Biochemist: The target is a bacterial autotransporter adhesin family protein, possibly a single domain: MSKYGFDIINGEEVPQLVITENYEIIGKHLGTVHVEKGTLFIKGELSGTLVIYEGASVVINTGGKQSGTVSVYEGATIQIKGKLSGTSTIHSGAEIIIEENAEMTGTTTNNGLIIIRGVFSGATSGNGEFRVEGNGYIKEPIIRDGVYYYV

The starting binder is a nanobody, numbered sequentially: QVQLVESGGGLVQAGGSLRLSCAASGRTDSLYHMGWFRQAPGKEREFVAAIYLPRKITYYADSVKGRFTISRDNAKNTVYLQMNSLKPEDTAVYYCAASEYYHGGRLRAEDFDYWGQGTQVTVSS

Co-folded model of the target and the binder:
């Protein structure tokens, strides 16, 4: 029985995945993943909601990607060596690291810390810090006729 | 026209801390970045740290990350450089700099339009 309930995937109820020790996603995973303890390694593709709780971590490996919704709680981290896209919320005391040659895109509410050694783009809100290191780059949005352009 | 005035330099023993301040005046609402460069005798001026004024985007040279922290006041007219775990190689004249243009990546001296007169930081062993 799933602690967090079920997703509906292709018309079927699928228990949401709960990670309490080191775990690898090598292929394609659809649905919600909760990382309570240990480290989730995303070597393949995670499409869905990713929730990372205090003390837990995620590594998106080179060639791996996450798309959908991400929530990173206080004391949790994500290290991105691949790609992260979609909608992200980084809570106070949480951290994301975008490594060289990695990218993070989409819409981000940042109330924690995002360290950028690769490329970050997309709309932002919140009072958190973006910290550019090495050859990291942030595309700043501008609005022209109601359309965002990232420079 | 923007004027930049540094303060807070001095002599400190290795392992110690110092806090530099840079106050901006004039047409400061046109600034995108403020930050710090340093220059030791006989060496080229090098980037230390910078901040994007409209929101909290910070930039650090590899040689100072983890030891130095840049911040700003709420009025966005003053930036601070908190320097911890100071080393003799941090000895230099520290210059405040400001830019009227957005730069999303690595910041170079030629990207900055305004400069302060500098404040000496000396770290003894």
């Amino acid at each position: 029985m799933s602690k967090y309930g079920f997703d509906i995937i292709n018309g079927e109820e699928v228990p949401q995945l709960v990670i309490t020790e080191n775990y690898e996603i090598i292929g394609k995973h659809l649905g919600t993943v909760h990382v309570e303890k240990g480290t989730l390694f995303i070597k393949g593709e995670l499409s869905g909601t990713l929730v990372i709780y205090e003390g837990a971590s995620v590594v998106i490996n080179t060639g791996g990607k996450q798309s959908g919704t991400v929530s990173v709680y206080e004391g949790a981290t994500i290290q991105i060596k691949g790609k992260l896209s979609g909608t992200s919320t980084i809570h106070s005391g949480a951290e994301i690291i975008i490594e060289e040659n990695a990218e993070m895109t989409g819409t981000t509410t940042n109330n924690g810390l995002i360290i950028i050694r690769g490329v970050f783009s997309g709309a932002t809100s919140g009072n958190g810090e973006f910290r550019v290191e090495g050859n990291g780059y942030i595309k700043e949005p501008i609005i022209r006729d109601g359309v965002y352009y990232y420079v | 026209q923007v004027q930049l005035v540094e303060s807070g330099g001095g002599l400190v023993q290795a392992g110690g801390s110092l806090r530099l301040s840079c106050a901006a005046s004039g047409r400061t609402d046109s600034l995108y970045h403020m930050g710090w460069f340093r220059q030791a005798p006989g060496k080229e001026r090098e980037f230390v740290a910078a901040i994007y004024l409209p929101r909290k985007i910070t930039y650090y040279a590899d040689s100072v990350k983890g030891r130095f922290t840049i911040s700003r006041d709420n009025a966005k007219n003053t930036v601070y450089l908190q320097m911890n775990s100071l080393k003799p190689e941090d000895t230099a004249v520290y210059y405040c700099a400001a830019s009227e243009y957005y730069h999303g990546g690595r910041l170079r001296a030629e990207d900055f339009d305004y400069w302060g007169q500098g404040t000496q930081v000396t770290v003894s062993s």

Where does it sit?

Structural biologist: Across strands and loops, mainly at target residues E129 to E140. Binder CDR2 pairs backbone to backbone with target F130 and V132, while CDR3 meets N135, I138 and E140. Every structure and every gain, loss or tie here is computed rather than measured. Each variant is compared with the parent, the best design so far.

Biochemist: Binder R106, in CDR3, hydrogen-bonds to target N135. Where does R106Q stand in predicted binding?

Structural biologist: Level with the parent, which stays. Glutamine only grazes target G134, N135 and G136, so the arginine's bond seems dispensable.

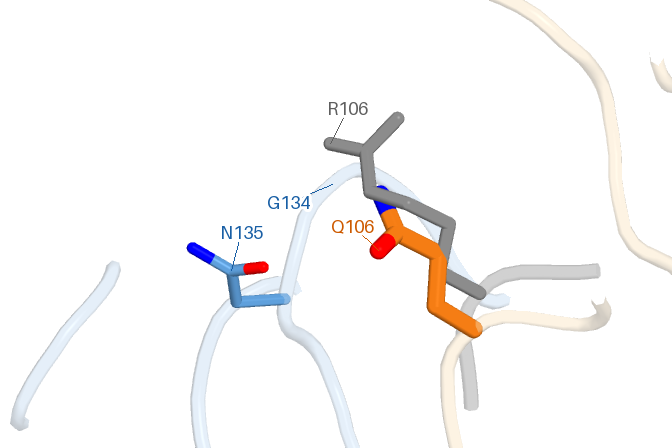
R106Q near target G134 and N135, with the old side chain gray, the new one orange and target residues blue. The close-ups each come from a single predicted structure, whose polar contacts are dashed; the text counts only contacts that most of the models share.

Biochemist: Y102, also in CDR3, hydrogen-bonds to the backbone of target I138 and rests against E140. How do you evaluate Y102W?

Structural biologist: It is predicted to outperform the parent and replaces it. Tryptophan lies against target E140 and I143, with a backbone bond to I143, and binder Y101 reaches target I142. The larger ring probably buries more surface.

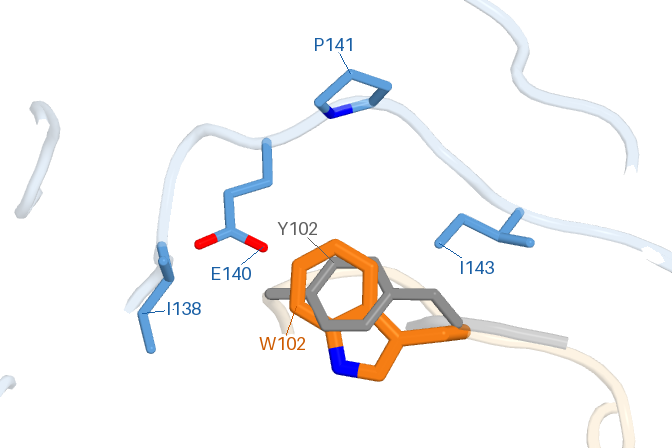
Y102W with target I138, E140, P141 and I143, the old binder overlaid on the new pose.

Biochemist: A109, in CDR3, has no lasting contact with the target. Would ordering A109P give me a better binder?

Structural biologist: Yes, by prediction, and it is carried forward. Proline makes no lasting contact either, but binder R55 trades its salt bridge with target E140 for contacts with T124 and Y148, and binder I57 reaches target Y150. Proline may stiffen the loop in a useful shape.

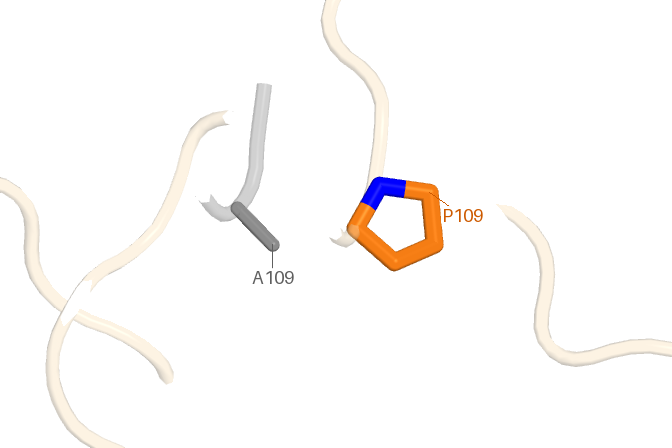
A109P, with no target residue close enough to draw.

Biochemist: In CDR2, Y52 now leans on target P141, and Y59 on V132. Does Y52Q/Y59L strengthen modelled binding?

Structural biologist: No, it gets far weaker, and no reliable pose emerges. Removing both aromatic rings may cost packing, though I can't apportion the blame.

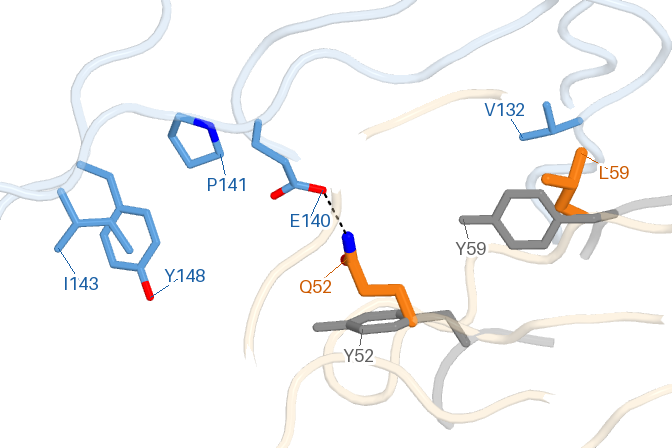
Y52Q/Y59L with target V132, E140, P141, I143 and Y148.

Biochemist: E100, in CDR3, has no persistent target contact. Is the E100L version the better binder?

Structural biologist: No, they're predicted to be on par, so the parent stays. Leucine also finds nothing steady to touch.

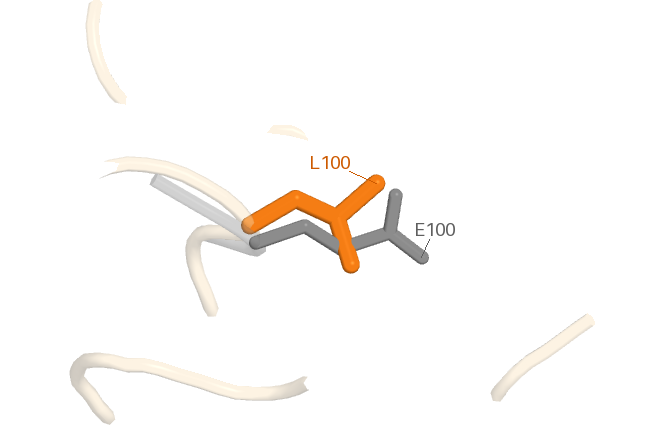
E100L, with no target residue within drawing range.

Biochemist: G104, in CDR3, shares a backbone hydrogen bond with target I138. What would you anticipate from G104L?

Structural biologist: A large predicted decline, with no dependable pose. Glycine probably permits a close approach or backbone shape that leucine cannot.

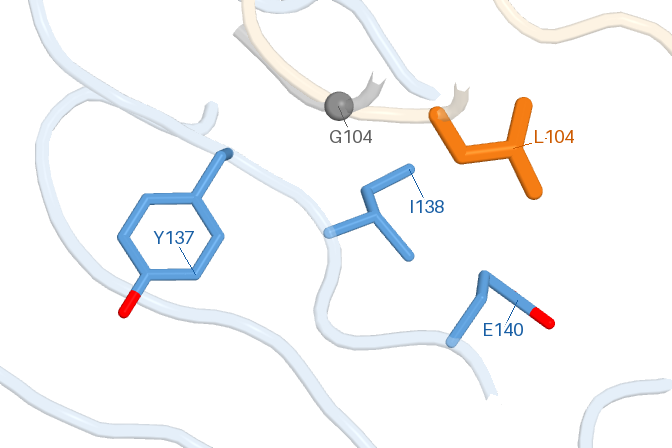
G104L beside target Y137, I138 and E140.

Biochemist: Its neighbour G105 just brushes target V132, G136 and Y137. Where does G105T stand?

Structural biologist: Far behind the parent in the predictions. Threonine does settle against target Y137, but its branched side chain may strain the loop.

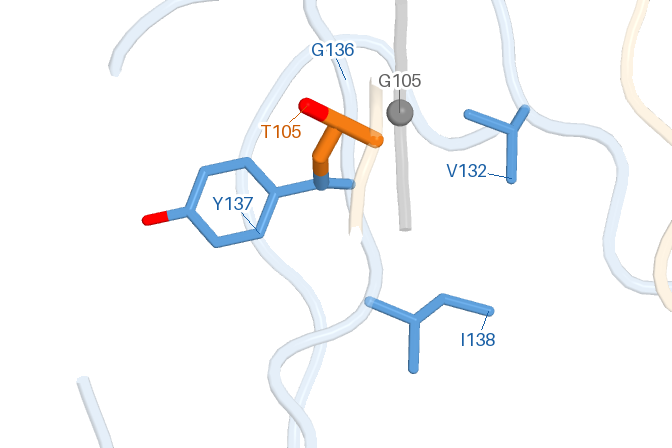
G105T among target V132, G136, Y137 and I138.

Biochemist: Y32, in CDR1, grazes target E140, and D111, in CDR3, has no stable contact. How do you evaluate Y32D/D111Q?

Structural biologist: It is expected to outperform the parent and takes its place. Neither new residue holds on to the target, but binder W102 gains contact with target Y150 while losing a hydrogen bond to the I138 backbone. The effect looks indirect, and neither mutation can be credited alone.

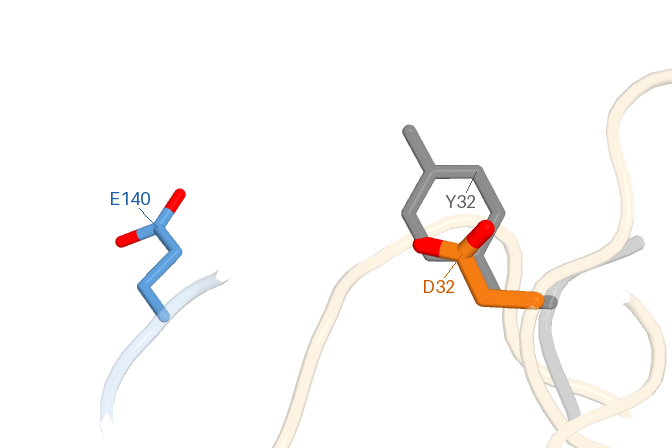
Y32D near target E140.

Biochemist: In this parent, E100 still has no lasting target contact. Would ordering E100L give me a better binder?

Structural biologist: No, a far worse one by prediction, so it is dropped. Leucine again stays clear of the target, yet binder R55, I57 and W102 lose their contacts with target Y148, Y150 and K139, respectively. Local contacts don't explain this. The same mutation was neutral before Y32D/D111Q, so its effect apparently depends on the background.

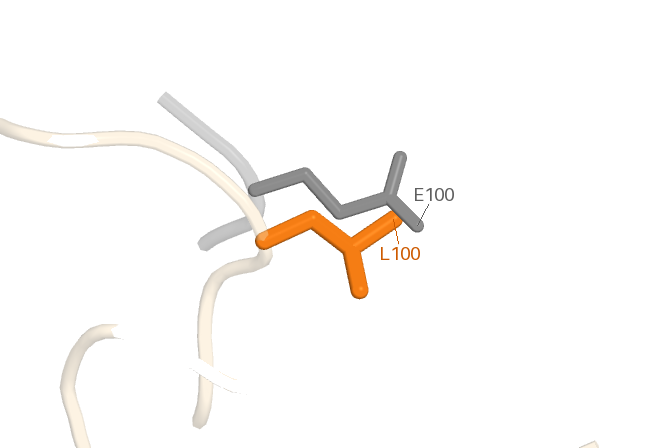
E100L in this parent, with no target residue near enough to show.

Biochemist: I57, in CDR2, nestles against target F130, I138 and Y150. Does I57K strengthen computed binding?

Structural biologist: No, it becomes much weaker, and the pose is no longer trustworthy. Burying a charge in that hydrophobic patch is probably costly.

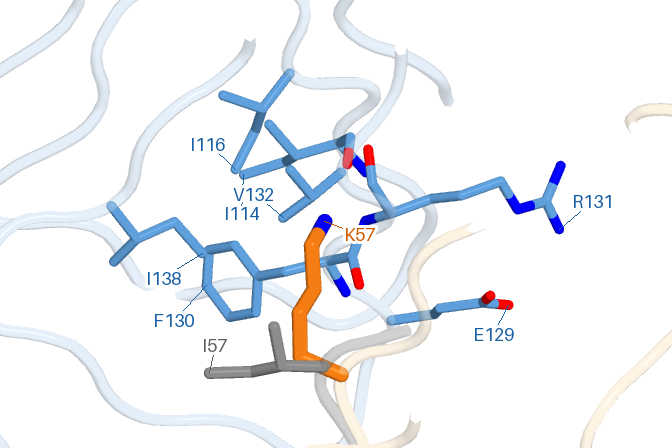
I57K overlaid on the earlier design's pose, with target I114, I116, E129, F130, R131, V132 and I138.

Biochemist: Y52 now rests on target Y148, while binder K56 lies along target E129 and bonds backbone to backbone with F130. Is Y52R/K56N the better binder?

Structural biologist: No, it's predicted to be far poorer. Asparagine keeps those K56 contacts and arginine forms a salt bridge with target E140. But the pose shifts: binder R55 and I57 leave target Y148 and Y150, and binder Y60 loses its backbone bond to V132. The salt bridge seems not to repay that, though either mutation could be responsible.

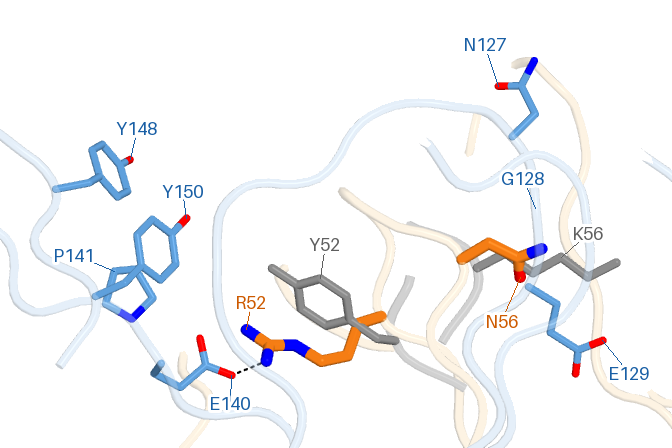
Y52R/K56N with target N127, G128, E129, E140, P141, Y148 and Y150.

Biochemist: Y59 covers target V132, and G104 has its backbone bond to I138. What would you anticipate from Y59W/G104Y?

Structural biologist: A steep predicted decline. Tryptophan still covers V132 and the new tyrosine meets target Y137 and K139, but the backbone bonds from binder 104 to I138 and Y60 to V132 disappear. That fits a need for glycine at 104, without clearing Y59W.

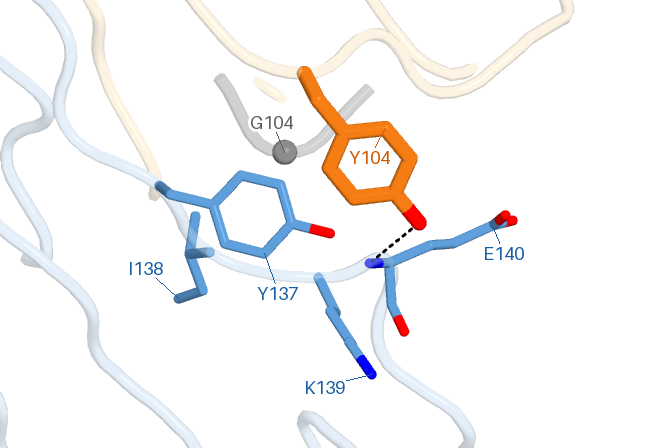
G104Y beside target Y137, I138, K139 and E140.

Biochemist: Back to I57, against target F130, I138 and Y150. Where does I57Y stand?

Structural biologist: Far behind the parent, as modelled. Tyrosine retains F130 and I138 and hydrogen-bonds to target T124 and Y150. However, binder T58 loses a hydrogen bond to the F130 backbone, and W102 leaves Y150. Taken with I57K, this suggests the patch suits a compact, nonpolar side chain.

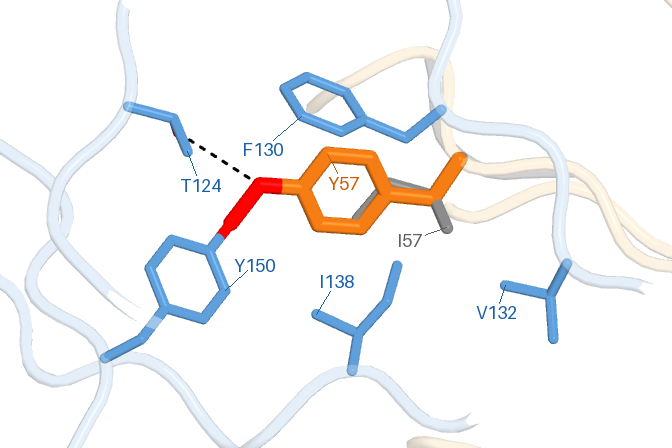
I57Y with target T124, F130, V132, I138 and Y150.

Biochemist: How do you evaluate Y59R, replacing the ring that lies on target V132?

Structural biologist: It is predicted to underperform the parent badly. Arginine still touches V132, but binder Y60 loses its backbone bond there, and R55 and I57 lose target Y148 and Y150. Tyrosine may brace the strand pairing, which fits the other variants at 59, although those carried additional mutations.

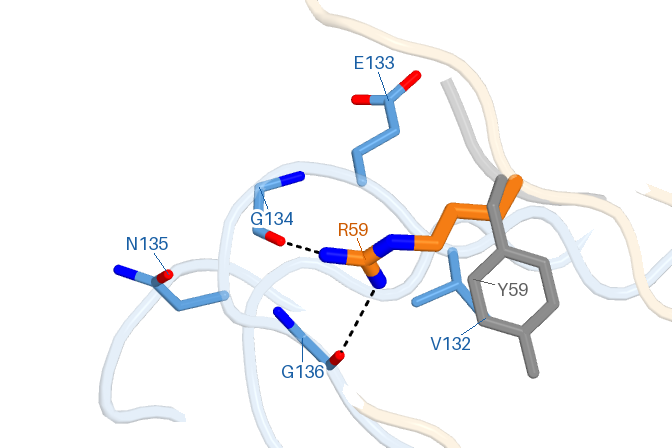
Y59R with target V132, E133, G134, N135 and G136.

Biochemist: And G104, with its backbone bond to target I138: would ordering G104N give me a better binder?

Structural biologist: No, a much worse one is predicted. Asparagine lies against target Y137, but the I138 bond is gone and binder W102 loses Y150. Alongside leucine and tyrosine, this suggests that even a modest side chain disrupts the pairing.

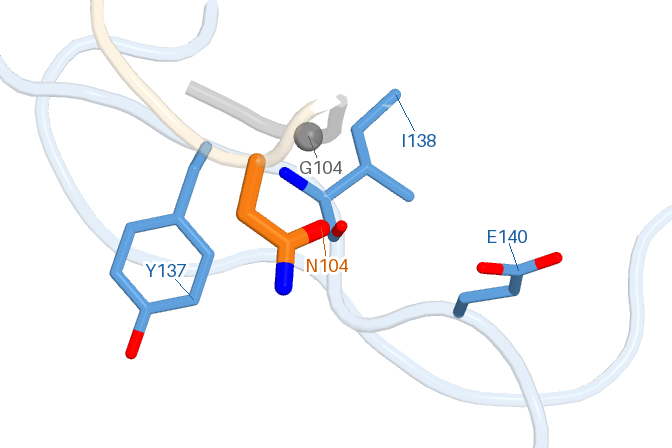
G104N beside target Y137, I138 and E140.

Biochemist: Which design comes out best overall?

Structural biologist: The one carrying Y32D/Y102W/A109P/D111Q, predicted to bind far better than the start, with a confidently modelled interface: QVQLVESGGGLVQAGGSLRLSCAASGRTDSLDHMGWFRQAPGKEREFVAAIYLPRKITYYADSVKGRFTISRDNAKNTVYLQMNSLKPEDTAVYYCAASEYWHGGRLRPEQFDYWGQGTQVTVSS

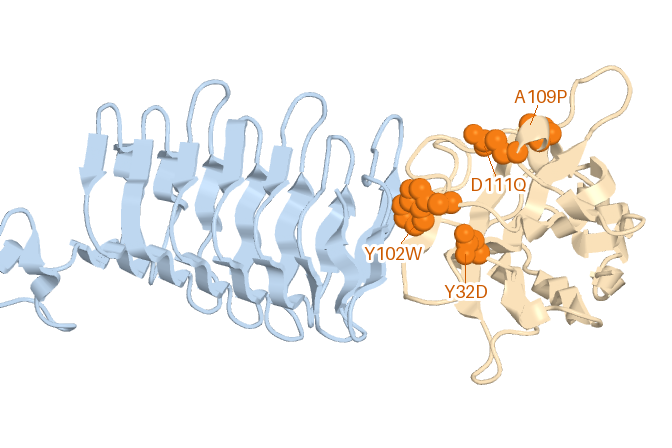
The final complex, with the target pale blue, the binder pale orange and side chains that differ from the start as orange spheres.

Biochemist: So what does this target want from a binder?

Structural biologist: The predictions favor intact backbone pairing: binder K56, T58 and Y60 with target F130 and V132, and G104 with I138. Around that, they favor compact, hydrophobic I57 against target F130, I138 and Y150, tyrosine at 59 over V132, and tryptophan at 102 across I138 to P141 and Y150. Y52 and R55 rest on target Y148, though neither is changed alone. Away from the interface, P109 and the D32/Q111 pair are favored, while R106 looks replaceable.

They disfavor replacing the glycines at 104 and 105, charge or extra bulk at 57, arginine at 59, and leucine at 100 once D32/Q111 are present. Above all, they argue against adding side-chain contacts at the expense of the backbone pairing.